# A nanobody against YuzD

## The target and its site

Our target was YuzD, a disulfide oxidoreductase from Bacillales, and our binder was a nanobody, numbered here sequentially along its chain. All structures and effects on binding came from modelling and remain untested by experiment.

The target sequence: MGVKVTVYGSDVRCASCVNAPGSKETYEWIQAAIARKYGEKAAISYSYFDINRDDQPDADDTLLEQLQSDELFYPLVLVEEEIVGEGSPRLKPIYKALESHGIAEPSST

The starting nanobody: QVQLVESGGGLVQAGGSLRLSCAASGSTSSIYEMGWYRQAPGKQRELVAVIYSGRPPEYADSVEGRSTISSDNAKNTVYLQLSSLKPEDTAVYYCNAVLLTAGSAIEFDDYWGQGTQVTVSS

Backbone model:
Amino acid sequence: MGVKVTVYGSDVRCASCVNAPGSKETYEWIQAAIARKYGEKAAISYSYFDINRDDQPDADDTLLEQLQSDELFYPLVLVEEEIVGEGSPRLKPIYKALESHGIAEPSST
Amino acid sequence: QVQLVESGGGLVQAGGSLRLSCAASGSTSSIYEMGWYRQAPGKQRELVAVIYSGRPPEYADSVEGRSTISSDNAKNTVYLQLSSLKPEDTAVYYCNAVLLTAGSAIEFDDYWGQGTQVTVSS
Repeated sequence: MGVKVTVYGSDVRCASCVNAPGSKETYEWIQAAIARKYGEKAAISYSYFDINRDDQPDADDTLLEQLQSDELFYPLVLVEEEIVGEGSPRLKPIYKALESHGIAEPSST
Repeated sequence: QVQLVESGGGLVQAGGSLRLSCAASGSTSSIYEMGWYRQAPGKQRELVAVIYSGRPPEYADSVEGRSTISSDNAKNTVYLQLSSLKPEDTAVYYCNAVLLTAGSAIEFDDYWGQGTQVTVSS
């Protein structure tokens, strides 16, 4: 029960991305950044799907096909059903989408 | 333990530029992110720019297009280049470093410099 953050990724790195973080590193980075901004108590759930697996019943088959055909680029990040980043995701779109679903920074006062 | 020392602040006329520096020392290999924050009189501290290892930097909307954060790993130093400065950029600028222990439970250690004053006159 919470706002869903989903990442689709692959262990395969592109030739031009030799120094870039992988999809799982990106998934972990997003989780750390969200935890830092919104706290560990925020009602957020996380899922990761590997685009090279075909035994993932909870994954969106249309997104898998688009990623496999290079119509979309991994790592692909969704907040609920909204794509908020692909290829090289940035944190601001993720934060804006989380806040549009009711996630707020903890009050310090 | 990480220690941060800022430098490069000062008085500058509107439209001018400054480069702020933050030198890190101590256990710097554990630094996960570094960034710049600022606090103007009567306001809360706000993010200016942040840089993560191996990723594009992120900027506050108020400085996007007028600032560049960069790093020199050989010197353990992070820079903030500010240009097209405005009087509302007047603030104390603080360097921040975040250390993160990997795992299912995320713990953050924040380290802060003493701050460097930037004053933009009209």

The site centred on a target helix carrying Glu25, Thr26, Trp29, Ala32, Ala33, Ala35 and Arg36, with the loop residues Pro21 and Glu40 at either end. Alongside lay a largely basic stretch containing Arg90, Leu91, Lys92, Tyr95 and Lys96.

At the start, the nanobody's CDR2 covered the target's Pro21, Trp29 and Leu91, while CDR3 lay over Ala32, Ala35 and Arg36. Binder Glu33 and Asp110 formed salt bridges with target Arg36, and the framework's Asp61 and Glu64 did so with target Lys92.

Each candidate was made from the best design so far, the parent, and compared with it. Every mutation I describe was in the binder.

## The loops along the Trp29 helix

Once Tyr32→Ala in CDR1 and Gly54→Gln in CDR2 were introduced, the nanobody became a weaker binder in the prediction. Tyr32 had only brushed target Trp29 and Ala32, and Gly54 had grazed target Pro21. The candidate could not be placed reliably, so I cannot say which mutation mattered. We kept the parent.

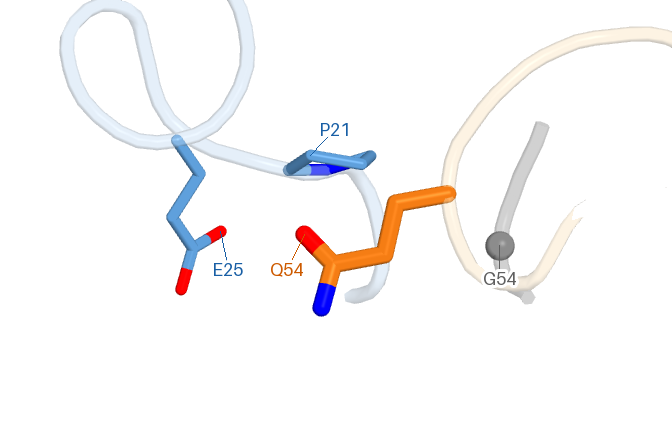
Gly54→Gln near target Pro21 and Glu25, laid onto the parent's pose, with the old side chain gray, the new one orange and target residues blue. These views use one predicted model apiece and draw its polar contacts as dashes; the text goes by what most predictions agree on, which may be fewer bonds.

Tyr32→Phe on its own made the nanobody bind far better, according to the model. Where tyrosine had made glancing contact, phenylalanine settled against the target's Trp29, Ala32 and Ala33. The backbone of binder Ile106 also gained a hydrogen bond to target Glu40. Removing the hydroxyl probably let the ring sit closer to this nonpolar patch without burying a polar group. This became the parent.

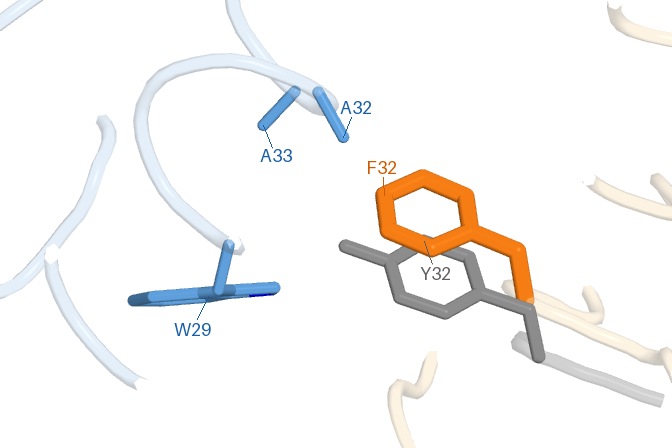
Tyr32→Phe beside target Trp29, Ala32 and Ala33.

With Leu100→Pro and Glu107→Asp in place in CDR3, the candidate was expected to bind worse. Leu100 had lightly touched target Ala32, and proline kept no consistent contact. Glu107 had skimmed target Glu40, whereas aspartate put its negative charge close to that acid. Binder Ile106 lost its hydrogen bond to Glu40, and binder Phe108 left target Ala35. Repulsion or a reshaped loop could have been responsible, and neither mutation was kept.

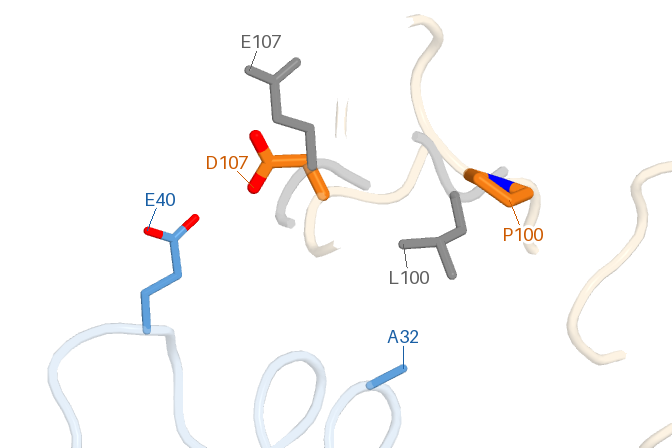
Leu100→Pro and Glu107→Asp near target Ala32 and Glu40.

When CDR3 was mutated by Val98→Asp and Phe108→Leu, predicted binding became much weaker. Val98 had rested on target Arg36, and Phe108 had covered target Ala32, Ala35 and Arg36. An acid beside arginine may sound attractive, but arginine also offers a hydrocarbon stem to lean on, and both mutations reduced the nonpolar surface facing it. That reading is tentative, since no dependable pose emerged. The parent stayed.

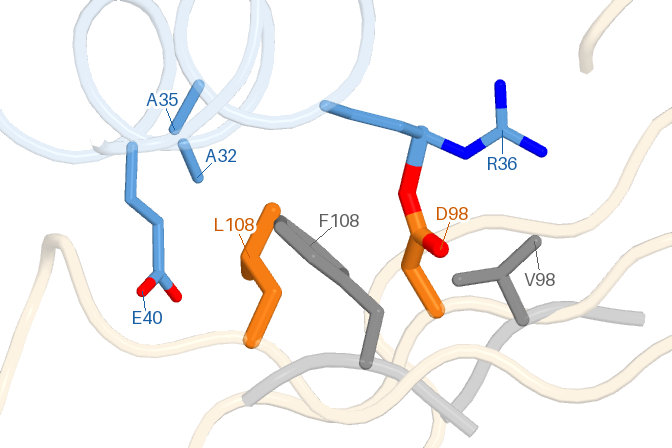
Val98→Asp and Phe108→Leu with target Ala32, Ala35, Arg36 and Glu40.

## The Leu91 stretch and the helix beside it

Glu58→Gln in CDR2 yielded a candidate computed to grip the target less firmly than the parent. The glutamate had formed a salt bridge with target Arg90, lain against Leu91 and hydrogen-bonded to its backbone. Glutamine, similar in shape but neutral, merely brushed Leu91 and Lys92. It apparently gave up those interactions and offered little in exchange, so Glu58 stayed.

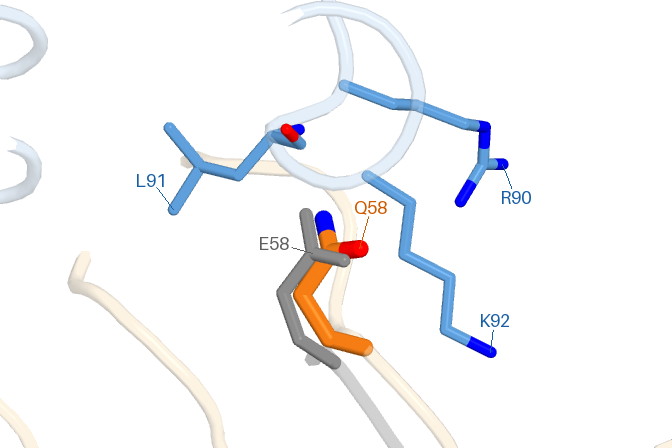
Glu58→Gln near target Arg90, Leu91 and Lys92.

Once Phe32→Ile and Glu33→Tyr were introduced into CDR1, the nanobody became a far weaker predicted binder, with no trustworthy pose. The pair removed both the flat ring on target Trp29, Ala32 and Ala33 and a salt bridge to target Arg36. Branched isoleucine may have fitted that patch poorly, though the two effects could not be separated. We set it aside.

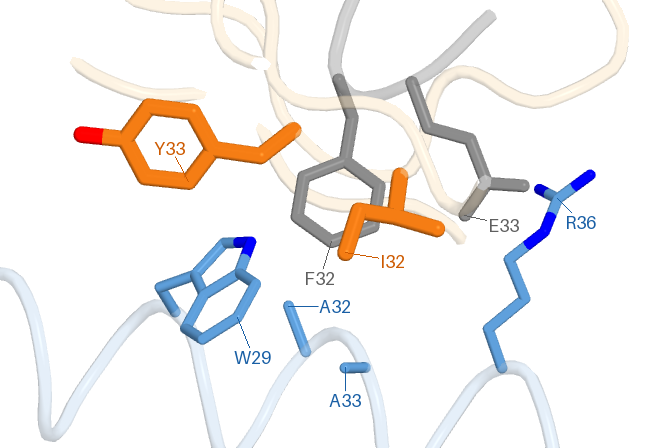
Phe32→Ile and Glu33→Tyr with target Trp29, Ala32, Ala33 and Arg36.

Tyr52→Arg together with Glu58→His, both in CDR2, made modelled binding much worse. Tyr52 had lain against target Trp29 and Leu91, and Glu58 had engaged target Arg90 and Leu91. The model found no convincing placement. Swapping a ring for a positive charge while removing an acid plausibly suited this greasy patch and its basic border badly. The parent was unchanged.

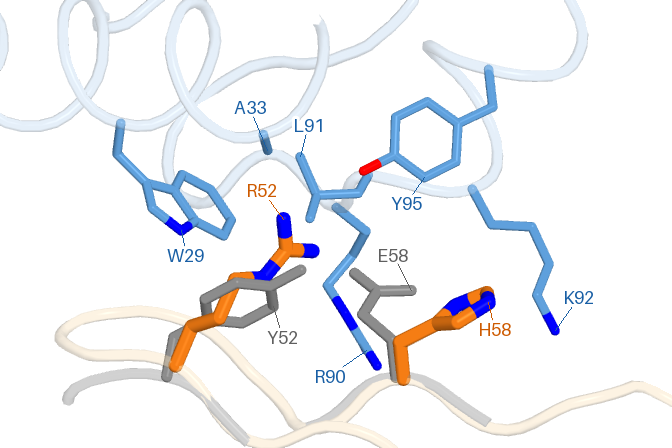
Tyr52→Arg and Glu58→His laid onto the parent's pose, near target Trp29, Arg90, Leu91 and Lys92.

With Phe108→Tyr alone in CDR3, the candidate was expected to bind far worse. The only addition was a hydroxyl, on a ring that had covered target Ala32, Ala35 and Arg36. Perhaps it lacked room or a hydrogen-bonding partner, but without a reliable pose that remained a guess. We retained Phe108.

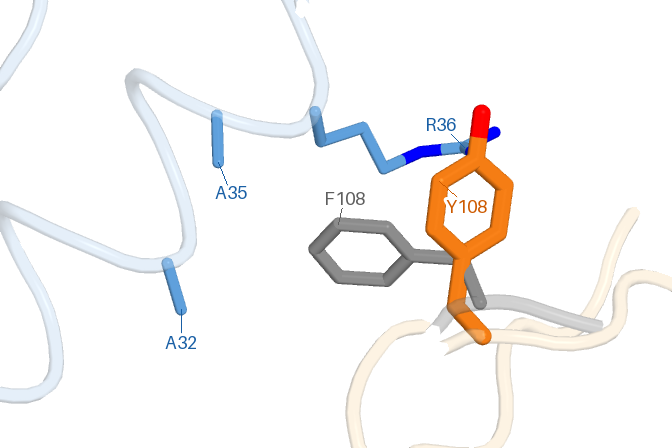
Phe108→Tyr laid onto the parent's pose, beside target Ala32, Ala35 and Arg36.

## The CDR2 tip and the Arg36 side

When CDR2 received Arg55→Phe and Pro57→Ser, the nanobody was predicted to bind more strongly. Arg55 had lain across target Pro21, Thr26 and Trp29, with a hydrogen bond to Thr26. Phenylalanine gave up that bond but covered the same residues and Glu25 as well. Serine preserved proline's backbone hydrogen bond to target Arg90, and binder Pro56 now rested on Trp29. Better nonpolar packing, a more flexible loop, or both may have helped. The pair went forward in the new parent.

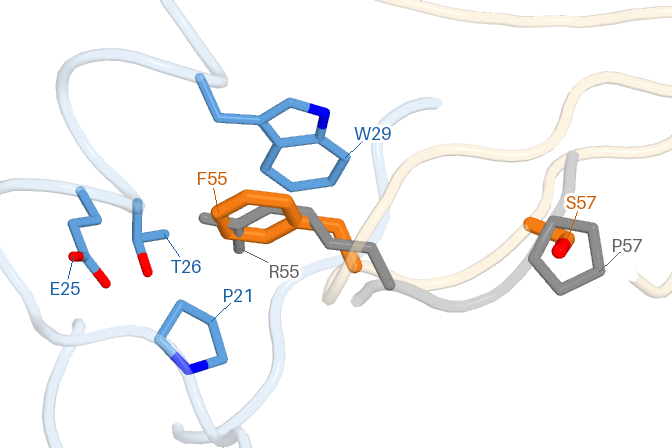
Arg55→Phe and Pro57→Ser with target Pro21, Glu25, Thr26 and Trp29.

Glu33→Ser in CDR1 yielded a candidate that, by prediction, held the target about as firmly as the parent. In this parent Glu33 only grazed target Arg36, and serine made no lasting contact, so there was probably little to lose. We stayed with glutamate.

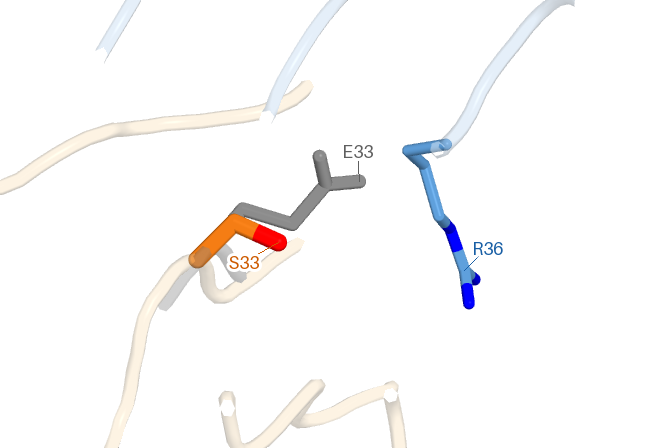
Glu33→Ser near target Arg36.

Once Phe55→Leu in CDR2 and Phe108→Trp in CDR3 were introduced, the nanobody became a much weaker binder in the model, and its pose was uncertain. Leucine offered less surface to target Pro21, Glu25, Thr26 and Trp29, while tryptophan brought extra bulk to target Ala32, Ala35 and Arg36. Crowding at position 108 would agree with the tyrosine result, but either mutation could have contributed. Both were dropped.

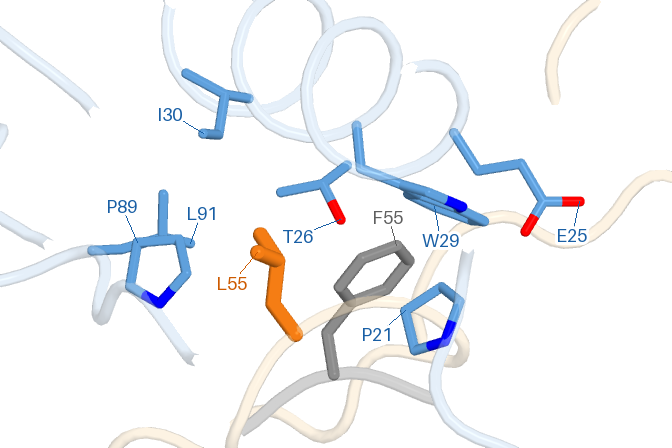
Phe55→Leu among target Pro21, Glu25, Thr26, Trp29 and Leu91.

Glu33→Asp made the nanobody bind worse, the calculation suggested. Yet the shorter acid formed a salt bridge with target Arg36, which glutamate had scarcely reached. The contacts did not explain this result, a reminder that a new salt bridge need not improve a design. The parent stood.

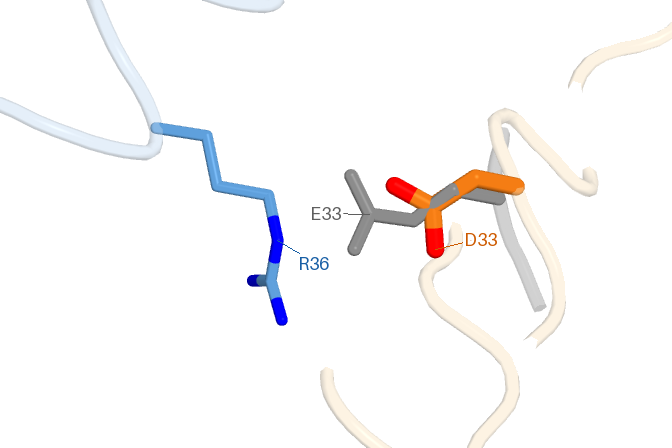
Glu33→Asp beside target Arg36.

## CDR1 and its neighbours

With Phe32→His in CDR1 and Gly54→Asn in CDR2, the candidate was expected to bind far worse. Histidine only brushed target Ala32, leaving Trp29 and Ala33, and asparagine skimmed target Pro21 and Glu25. Binder Asn96 gained a hydrogen bond to target Arg36, and binder Ile106 met target Ala35. However, Ile106 lost its bond to Glu40, and binder Pro56 came off Trp29. A smaller, more polar ring seemed a poor match for the patch, although asparagine's share was unknown. Neither was carried forward.

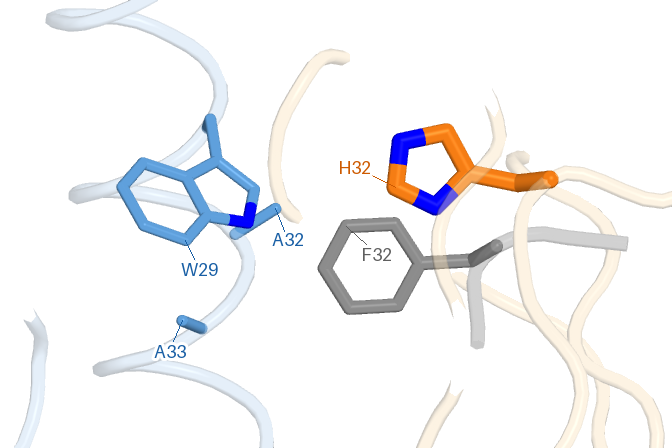
Phe32→His beside target Trp29, Ala32 and Ala33.

When the parent was given Phe32→Met and Phe55→Asn, predicted binding was much weaker. Both rings had lain on target Trp29, one from CDR1 and one from CDR2. Flexible methionine and small, polar asparagine presumably could not reproduce that cover, though there was no credible pose to inspect. We kept both phenylalanines.

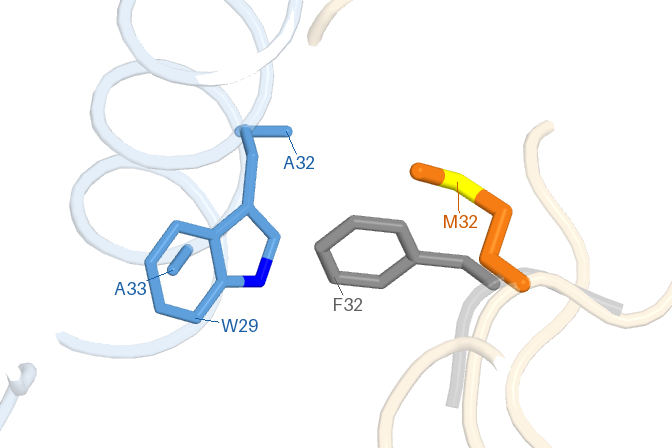
Phe32→Met laid onto the parent's pose, near target Trp29, Ala32 and Ala33.

Phe32→Val alone yielded a candidate computed to grip far less firmly. Valine made no sustained contact where the ring had met target Trp29, Ala32 and Ala33. Binder Pro56 again left Trp29 and binder Ile106 lost its bond to Glu40, although binder Glu58 regained a salt bridge with target Arg90. Being hydrophobic was evidently not enough here, and the position seemed to need phenylalanine's reach and flat face. The parent remained.

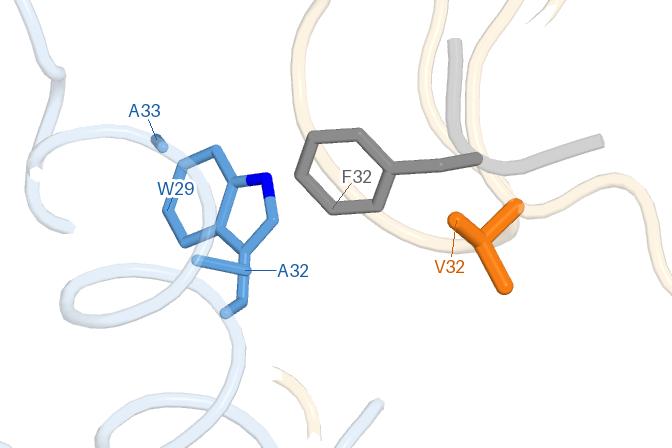
Phe32→Val with target Trp29, Ala32 and Ala33.

## The two flanks of the site

Once Glu33→Tyr in CDR1 and Val98→Leu in CDR3 were introduced, the nanobody became a far weaker predicted binder. Tyrosine leaned on target Arg36, which glutamate had only grazed, while leucine gave up valine's hold on Arg36 and just touched target Ala32. The whole pose shifted. Binder Phe32 moved off target Ala33 and onto Glu28, and binder Val50 and Gln44 met target Arg36 and Ser108, respectively. CDR2 lost backbone-mediated hydrogen bonds with target Arg90 and Leu91. Added bulk near Arg36 may have displaced the nanobody, and we discarded the pair.

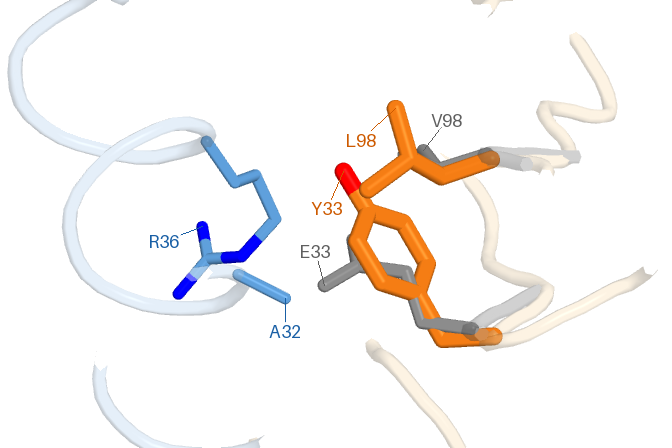
Glu33→Tyr and Val98→Leu near target Ala32 and Arg36, with the parent laid onto the new pose.

Gly54→Arg with Glu58→Tyr, both in CDR2, made the nanobody bind better in the model. Glycine had hardly reached target Pro21. Arginine lay against it, hydrogen-bonded to the backbone of Ala20 and formed a salt bridge with Glu25, though it also approached the target's positive Arg13. Tyrosine traded glutamate's contacts with target Leu91 for packing against Lys92 and Tyr95, and binder Ser57 lost its backbone bond to target Arg90. The gains apparently outweighed the costs, but neither mutation was tested alone. Both were kept.

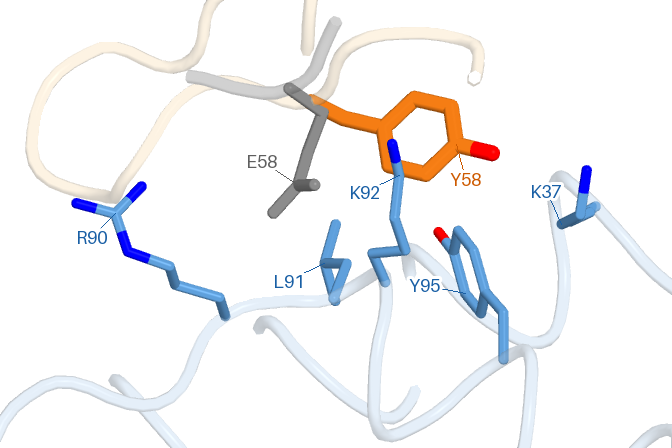
Glu58→Tyr with target Lys37, Arg90, Leu91, Lys92 and Tyr95.

## What YuzD wants from a binder

That candidate was the best overall, carrying Tyr32→Phe, Gly54→Arg, Arg55→Phe, Pro57→Ser and Glu58→Tyr. It was predicted to bind far better than the starting nanobody, with a confidently modelled interface.

Its sequence: QVQLVESGGGLVQAGGSLRLSCAASGSTSSIFEMGWYRQAPGKQRELVAVIYSRFPSYYADSVEGRSTISSDNAKNTVYLQLSSLKPEDTAVYYCNAVLLTAGSAIEFDDYWGQGTQVTVSS

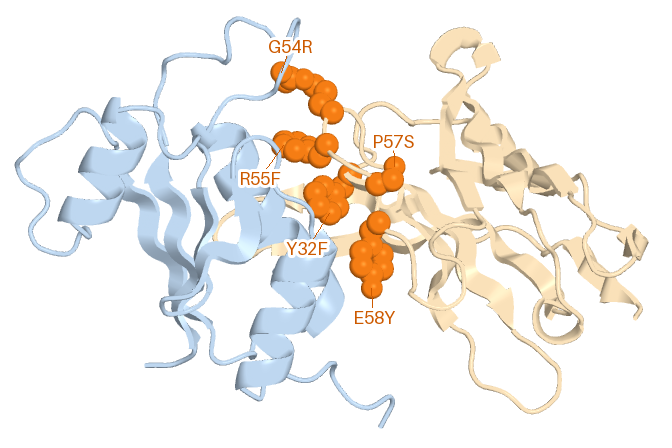
The final complex, with the target pale blue, the binder pale orange and the side chains that differ from the start as orange spheres.

The predictions favored a largely aromatic cover for target Trp29, made of binder Phe32, Tyr52, Phe55 and Pro56. The clearest preference was for phenylalanine at position 32, where both tyrosine and valine fared far worse in direct comparisons. Around target Ala35 and Arg36, they favored keeping binder Phe108 and the compact Val98, with Asp110 supplying an opposite charge. Binder Glu33 paired with Arg36 in the final model, but had earlier seemed dispensable.

At the edges, the predictions favored binder Arg54 reaching target Glu25, in combination with Tyr58 against target Lys92 and Tyr95. The framework acids Asp61 and Glu64, never varied, met target Lys92, and Asp61 also reached Lys96.

They argued against small or polar replacements at binder position 32, larger rings at 108 and aspartate at 33. On evidence from paired mutations only, they also discouraged extra bulk near target Arg36 and an acid close to target Glu40.